# Designing a minibinder against a DjlA N-terminal domain protein

The binder covers a mostly helical surface of the co-chaperone DjlA N-terminal domain-containing protein from a Fulvivirga species, along with an adjoining loop. Aromatic side chains, methionines and alanines share this surface with several charged residues.

Target sequence: MAFKVVMMDEHKILARLFYLLIQADGKVDHRELAMGNTMLIHEKLDQSKFEAFMARMEDCPKHQLIKECINELKMLDTTKQIQYMAWMCLIANADGFMDAREWALIFQIYHKGLNLDKKAIMKRQLEIKTALGKTKANDQL

Starting 67-residue minibinder: RRRRRFQRRLRRFRWKFQRLARRKGLSQERFEEYMDWFEEELEEMDFTDEDIEEFLEDFLDRFELYA

Backbone model:
Amino acid sequence: MAFKVVMMDEHKILARLFYLLIQADGKVDHRELAMGNTMLIHEKLDQSKFEAFMARMEDCPKHQLIKECINELKMLDTTKQIQYMAWMCLIANADGFMDAREWALIFQIYHKGLNLDKKAIMKRQLEIKTALGKTKANDQL
Amino acid sequence: RRRRRFQRRLRRFRWKFQRLARRKGLSQERFEEYMDWFEEELEEMDFTDEDIEEFLEDFLDRFELYA
């Protein structure tokens, strides 16, 4: 029972979030894709499973994807919710441009959908960024 | 009226954001691009007045941190 829930929800949840985010501005940026890959590595998730879920997003209306994503995120504890929203913030900021559509989507999910504290998300975002710098330096040295 | 209230809110936000943008070295041209987006996008969203206020504050906090 616990194995089914954990395994399916995390890859599917993140694929829906990532799909929504990269489609919000109508174009895909390579830096956002690279940050998405970094997320999968850091979270120790299976890239093949993630890509399989991404491929199945095409037929679903955007409003339905957002609603389903919020409902699935609510099944996770608050720490995980904050963690995943922090990753979406890192991906959205990967190219240094703050696109209003991407941030409106993130706000809609974290604030309206999940009622999360924006300060907790921002703190986690910075914590992850710092950890990425340490891991990258260790791997390269 | 709702549109007049929205324009007043955007005017207050514009003043705050312009000062921050200047401190961060954002060009006036890029600043105006953001303001055009906010005016166009926020009207199309299903946001209450309170949601708009919270979103604009969140944007400023993130711009301060990231830009």

All structures and binding outcomes here come from computational prediction, not measurement. Each design makes one substitution in the working design, meaning the best one so far. Residues cited with numbers up to 67 are the binder's, and all higher numbers are the target's.

## Helix 3 and the surface around target Trp103

F59A, in the binder's third helix, reduces predicted binding. Phe59 rests against target Met98, which alanine hardly reaches, and binder Trp37 shifts away from Ala100 and Arg101. The ring probably fills space that helps seat the binder.

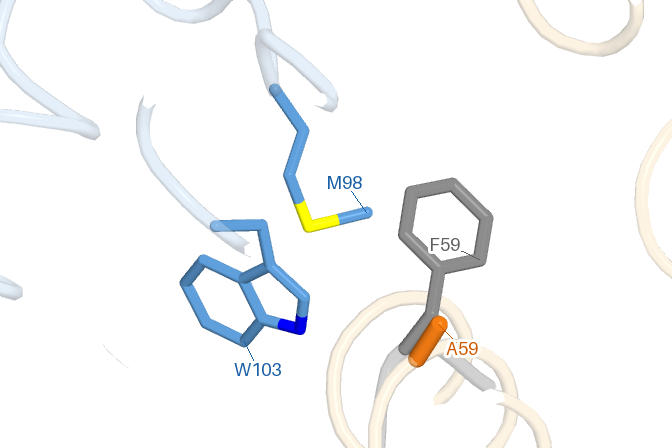
F59A near target Met98 and Trp103, with the old side chain gray, the new one orange and target residues blue. These views use one predicted model apiece and draw its polar contacts as dashes; a bond that most other predictions lack is treated as absent in the text.

L65Q, farther along the helix, leaves predicted binding unchanged. Leucine only grazes target Met122, while glutamine settles against it. The closer contact brings no clear benefit, so Leu65 stays.

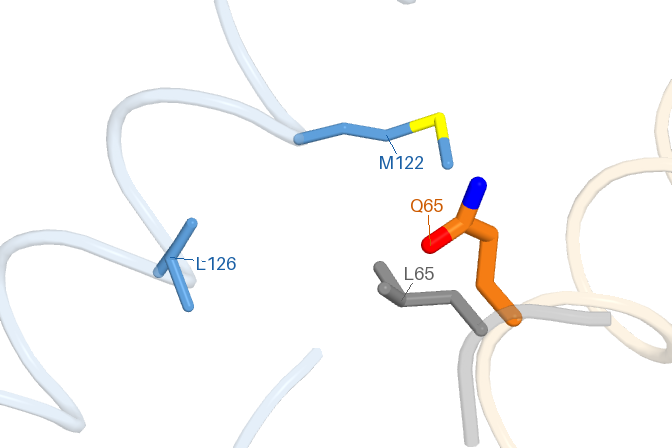
L65Q beside target Met122 and Leu126.

With R62L, predicted binding is reduced. Arg62 lies against target Cys89, Met98, Trp103 and Met122 and hydrogen-bonds to Gln125. Leucine retains only Trp103 and Met122, suggesting that a purely hydrocarbon side chain misses a useful polar interaction.

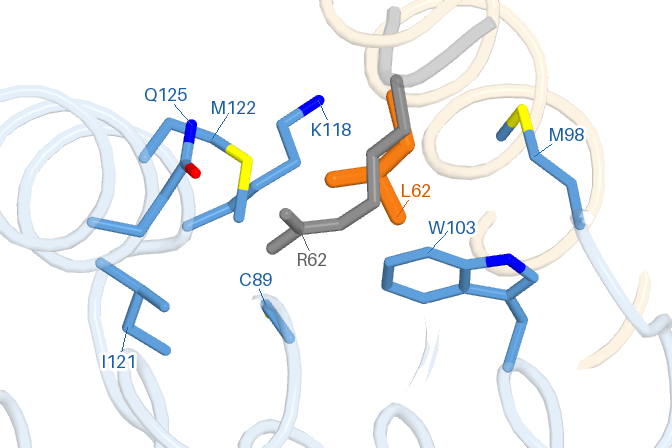
R62L among target Cys89, Met98, Trp103, Met122 and Gln125.

Predicted binding is unchanged by E54Q, which is not kept. Glutamate and the similarly shaped glutamine both lean on target Phe107, so the charge seems to matter little.

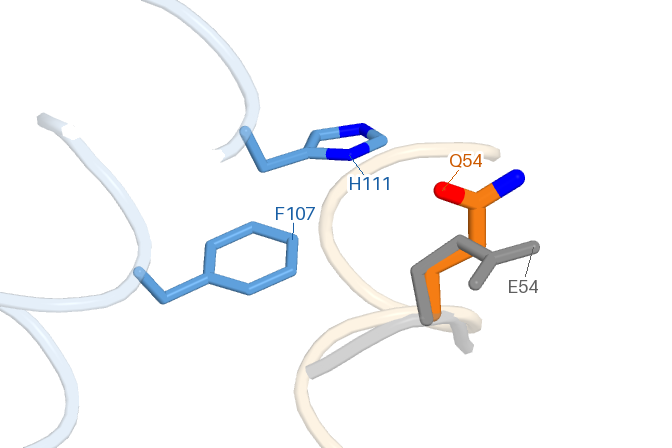
E54Q beside target Phe107 and His111.

F55I greatly reduces predicted binding. Phe55 spans target Trp103, Ala104 and Phe107, a hydrophobic patch that a smaller, branched side chain may cover poorly. The isoleucine variant cannot be placed reliably on the target, so its contacts are unknown.

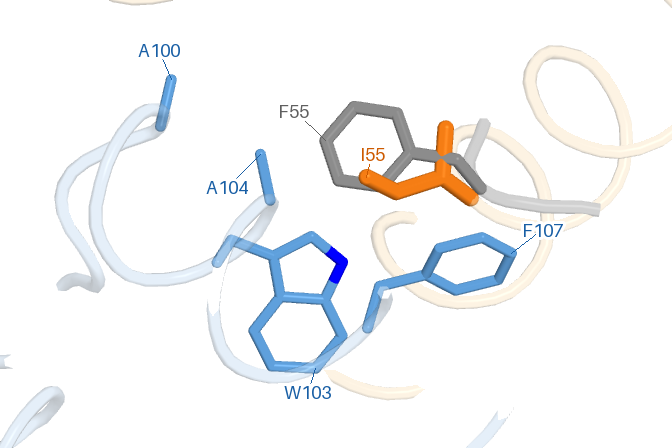
F55I with target Ala100, Trp103, Ala104 and Phe107.

F63R gives reduced predicted binding. Both side chains touch target Met98, so the local contacts offer little explanation, although a charge may be unwelcome beside that nonpolar residue.

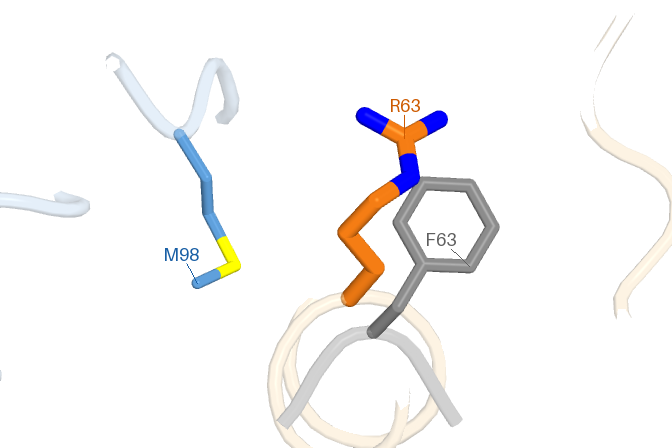
F63R next to target Met98.

With R62Q, predicted binding is greatly improved, and this becomes the working design. Glutamine keeps the contact with target Trp103 and the hydrogen bond to Gln125, while trading Cys89, Met98 and Met122 for Phe97. The backbone of binder Phe55 also gains a hydrogen bond to Trp103. Taken with the leucine result, this suggests that the site prefers a compact, neutral side chain that can still hydrogen-bond.

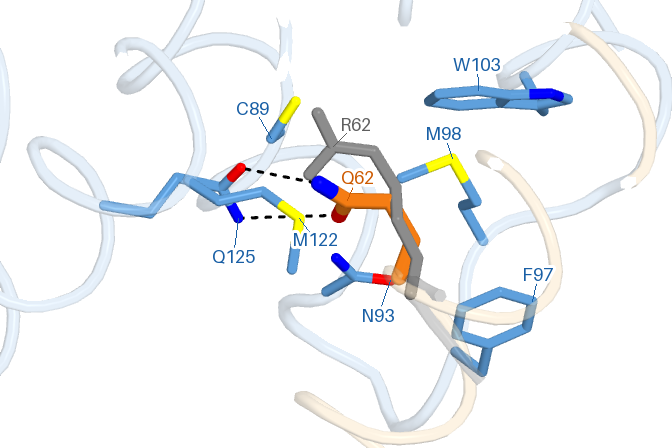
R62Q among target Cys89, Phe97, Met98, Trp103, Met122 and Gln125.

## The binder's tail and the loop before helix 3

A67I, at the binder's C terminus, greatly reduces predicted binding. Alanine has no stable target contact, and isoleucine merely brushes Gly96. Elsewhere, binder Tyr34 leaves Asp99 and Ala100 and the Phe55 backbone bond disappears, so the added bulk may act indirectly by shifting the binder.

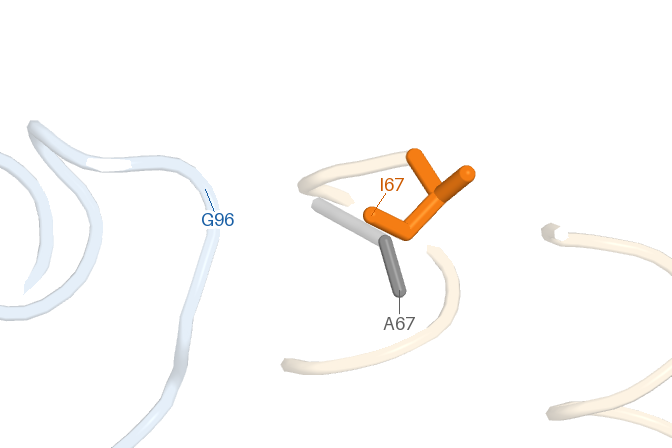
A67I near target Gly96.

F47W, in the loop before helix 3, leaves predicted binding unchanged. Tryptophan keeps phenylalanine's contacts with target Phe107 and Lys112, reaches Ala104 and hydrogen-bonds to Gln108. Binder Met45 loses Ala104, however, which may offset the gain. Phe47 stays.

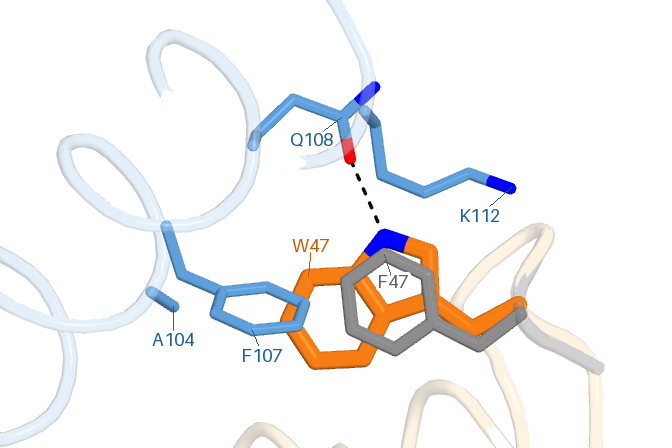
F47W with target Ala104, Phe107, Gln108 and Lys112.

## Rings and charges along helix 3

Predicted binding holds about level with Y66H, which is not adopted. Tyr66 contacts target Leu90, Asn93 and Gln125. Histidine loses Leu90 but preserves the Asn93 contact and the hydrogen bond to Gln125, so a smaller ring appears adequate.

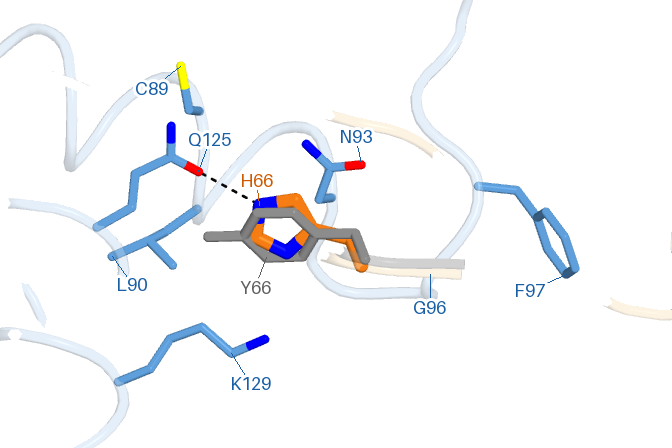
Y66H near target Leu90, Asn93 and Gln125.

F59M greatly reduces predicted binding. In the working design, Phe59 touches target Phe97 and Trp103. Methionine keeps only Trp103, and binder Gln62 loses Phe97 too. As with alanine, hydrophobic character without a rigid ring seems insufficient.

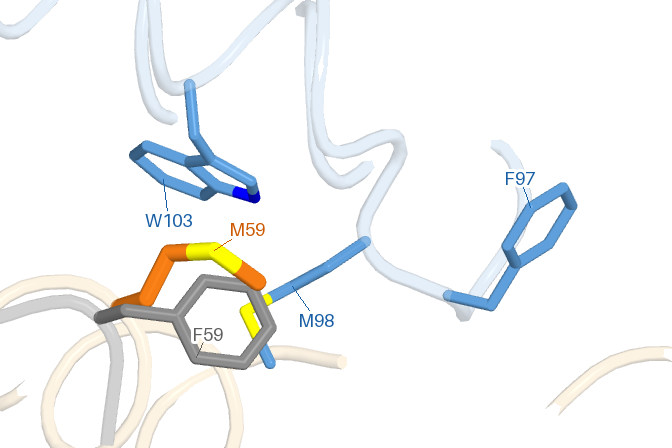
F59M beside target Phe97, Met98 and Trp103.

After Y66K, predicted binding is greatly reduced. Lysine finds no lasting partner where tyrosine meets Leu90, Asn93 and Gln125, and the Phe55 backbone bond to Trp103 is lost. A flexible, charged chain apparently cannot stand in for a flat ring here.

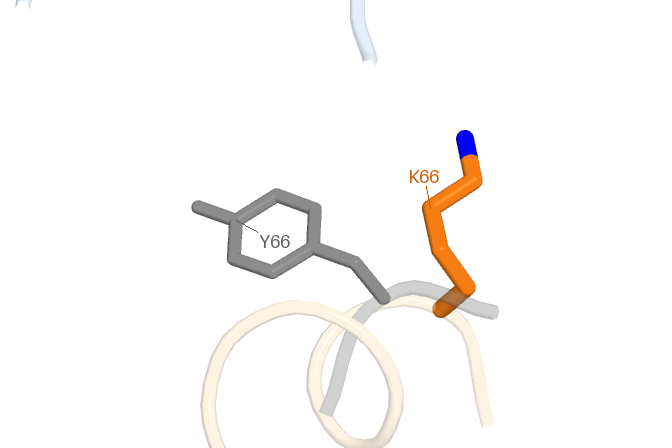
Y66K, with the earlier binder superimposed on the new pose and no target residues drawn.

D58L leaves predicted binding unchanged. Asp58 forms a hydrogen bond with target Tyr110 and a salt bridge with Lys118. Leucine instead nestles against both, keeps Trp103 and adds Phe107. Nonpolar contact plausibly compensates for the lost polar bonds, but Asp58 is retained.

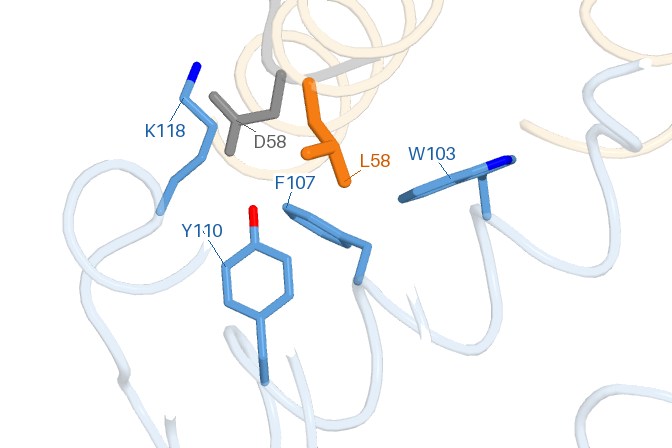
D58L among target Trp103, Phe107, Tyr110 and Lys118.

D51Y, early in helix 3, greatly reduces predicted binding. Aspartate hydrogen-bonds to target His111 and pairs with the charge of Lys112. Tyrosine touches both, plus Phe107, but makes neither bond, and binder Phe47 loses Phe107. Here a larger contact surface seems a poor exchange for polar pairing.

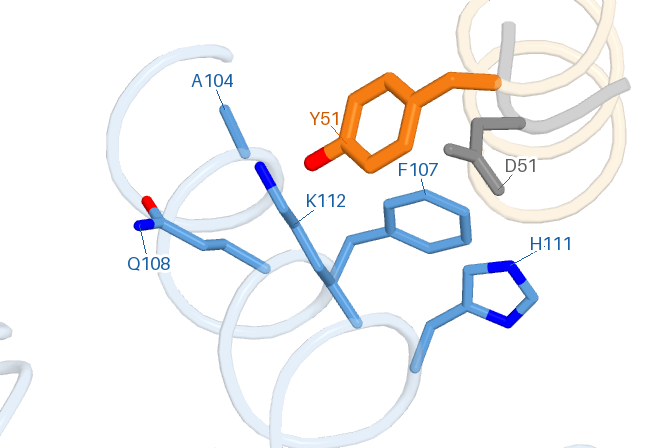
D51Y near target Phe107, His111 and Lys112.

Y66F improves predicted binding and joins R62Q in the working design. Without the hydroxyl, the ring gives up its hydrogen bond to target Gln125 and its contact with Leu90. It still lies against Asn93 and Gln125 and now reaches Leu126 and Lys129. Across the residues tried here, ring packing appears to matter more than the hydrogen bond.

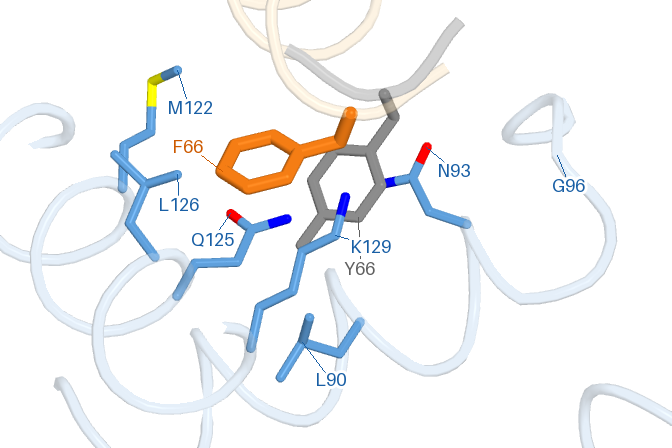
Y66F with target Leu90, Asn93, Gln125, Leu126 and Lys129.

## Around the target's Phe97 and Met98 loop

With R30M, in binder helix 2, predicted binding is unchanged. Arginine lies along target Phe97, whereas methionine only skims it. That contact seems dispensable in this setting, though Arg30 stays.

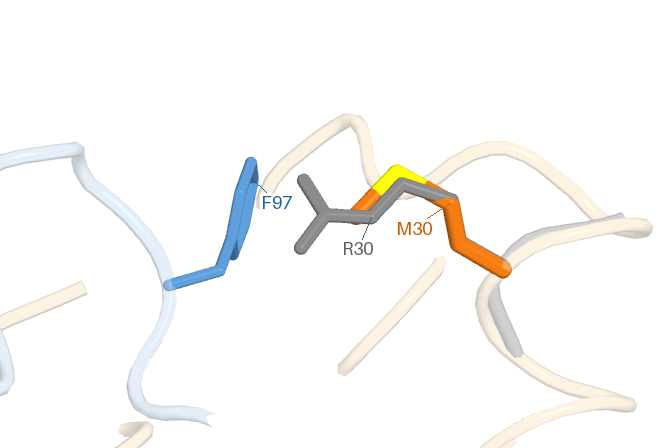
R30M beside target Phe97.

Predicted binding is improved by F59Y, which is carried forward. Tyrosine keeps the ring against target Trp103, adds contact with Met98 and hydrogen-bonds to the Met98 backbone, as binder Tyr34 loses its own bond there. Salt bridges also appear from binder Arg30 to Asp95 and from Glu33 to Arg101, although Glu33 nears the like-charged Asp99. The hydroxyl probably anchors the loop while preserving the ring that alanine and methionine lack.

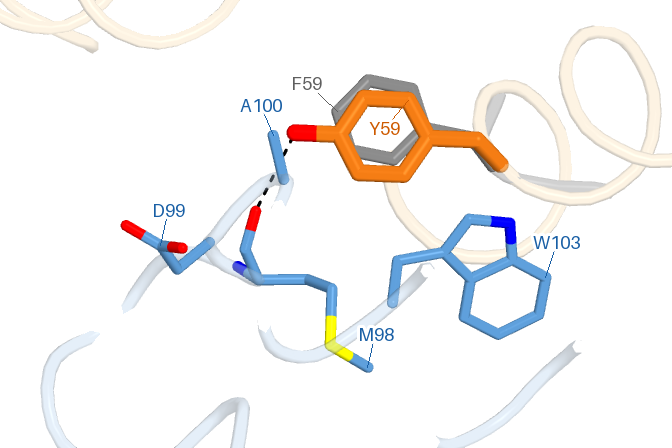
F59Y with target Met98, Asp99, Ala100 and Trp103.

L26V, in the loop before binder helix 2, greatly reduces predicted binding. Leu26 now rests on target Phe97, but the shorter valine makes no sustained contact. The Arg30 salt bridge to Asp95 also disappears, so leucine's reach may help hold this edge in place.

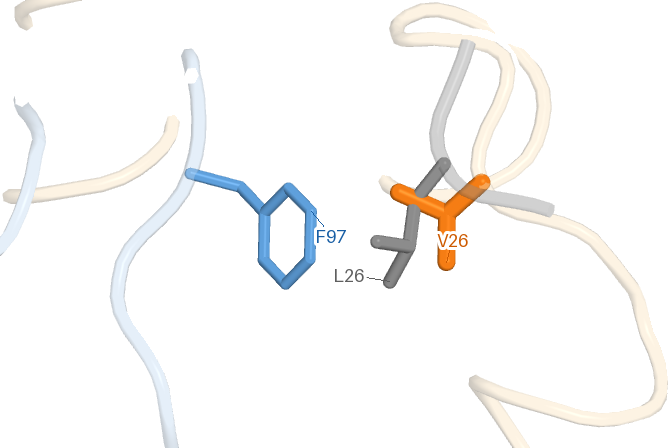
L26V near target Phe97.

With Y59M, predicted binding is greatly reduced. Methionine still meets target Trp103 but loses both the packing and the backbone hydrogen bond at Met98, and binder Leu26 leaves Phe97. This again points to a need for an aromatic ring at position 59.

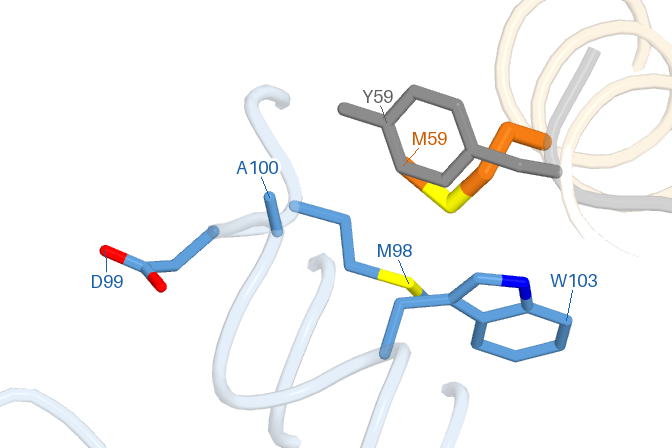
Y59M with target Met98, Asp99, Ala100 and Trp103.

## The interface as a whole

The best design is F59Y+R62Q+Y66F, with predicted binding greatly improved over the start and a confidently modelled interface.

Final sequence: RRRRRFQRRLRRFRWKFQRLARRKGLSQERFEEYMDWFEEELEEMDFTDEDIEEFLEDYLDQFELFA

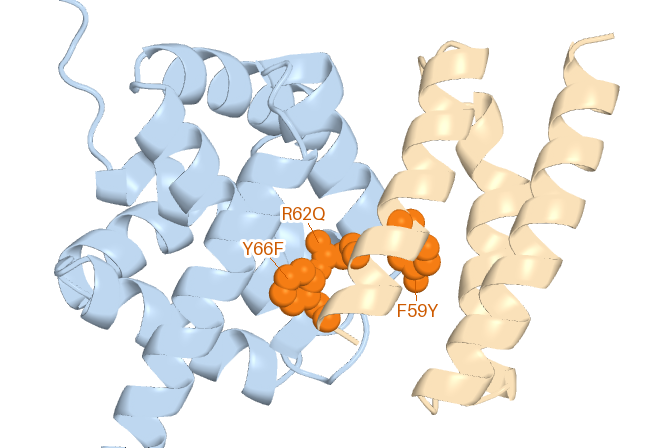
The final complex, with the target pale blue, the binder pale orange and the side chains of F59Y+R62Q+Y66F as orange spheres.

The predictions favor an aromatic center on helix 3, with Phe55 over target Trp103, Ala104 and Phe107, and Tyr59 linking Trp103 to the Met98 backbone. Position 62 does best with a neutral amide, which in the final model hydrogen-bonds to target Asn93 and Gln125. Position 66 favors a ring, with phenylalanine the best of those tried. At the edges, the predictions favor leucine's reach from position 26 to target Phe97 and an acidic residue at 51 facing His111 and Lys112.

Positions 30, 47, 54, 58 and 65 tolerate the substitutions tried, without a predicted gain even where contacts are added. The models argue against removing the rings at 55, 59 or 66, and against arginine at 63, leucine at 62, valine at 26, tyrosine at 51 or isoleucine at 67.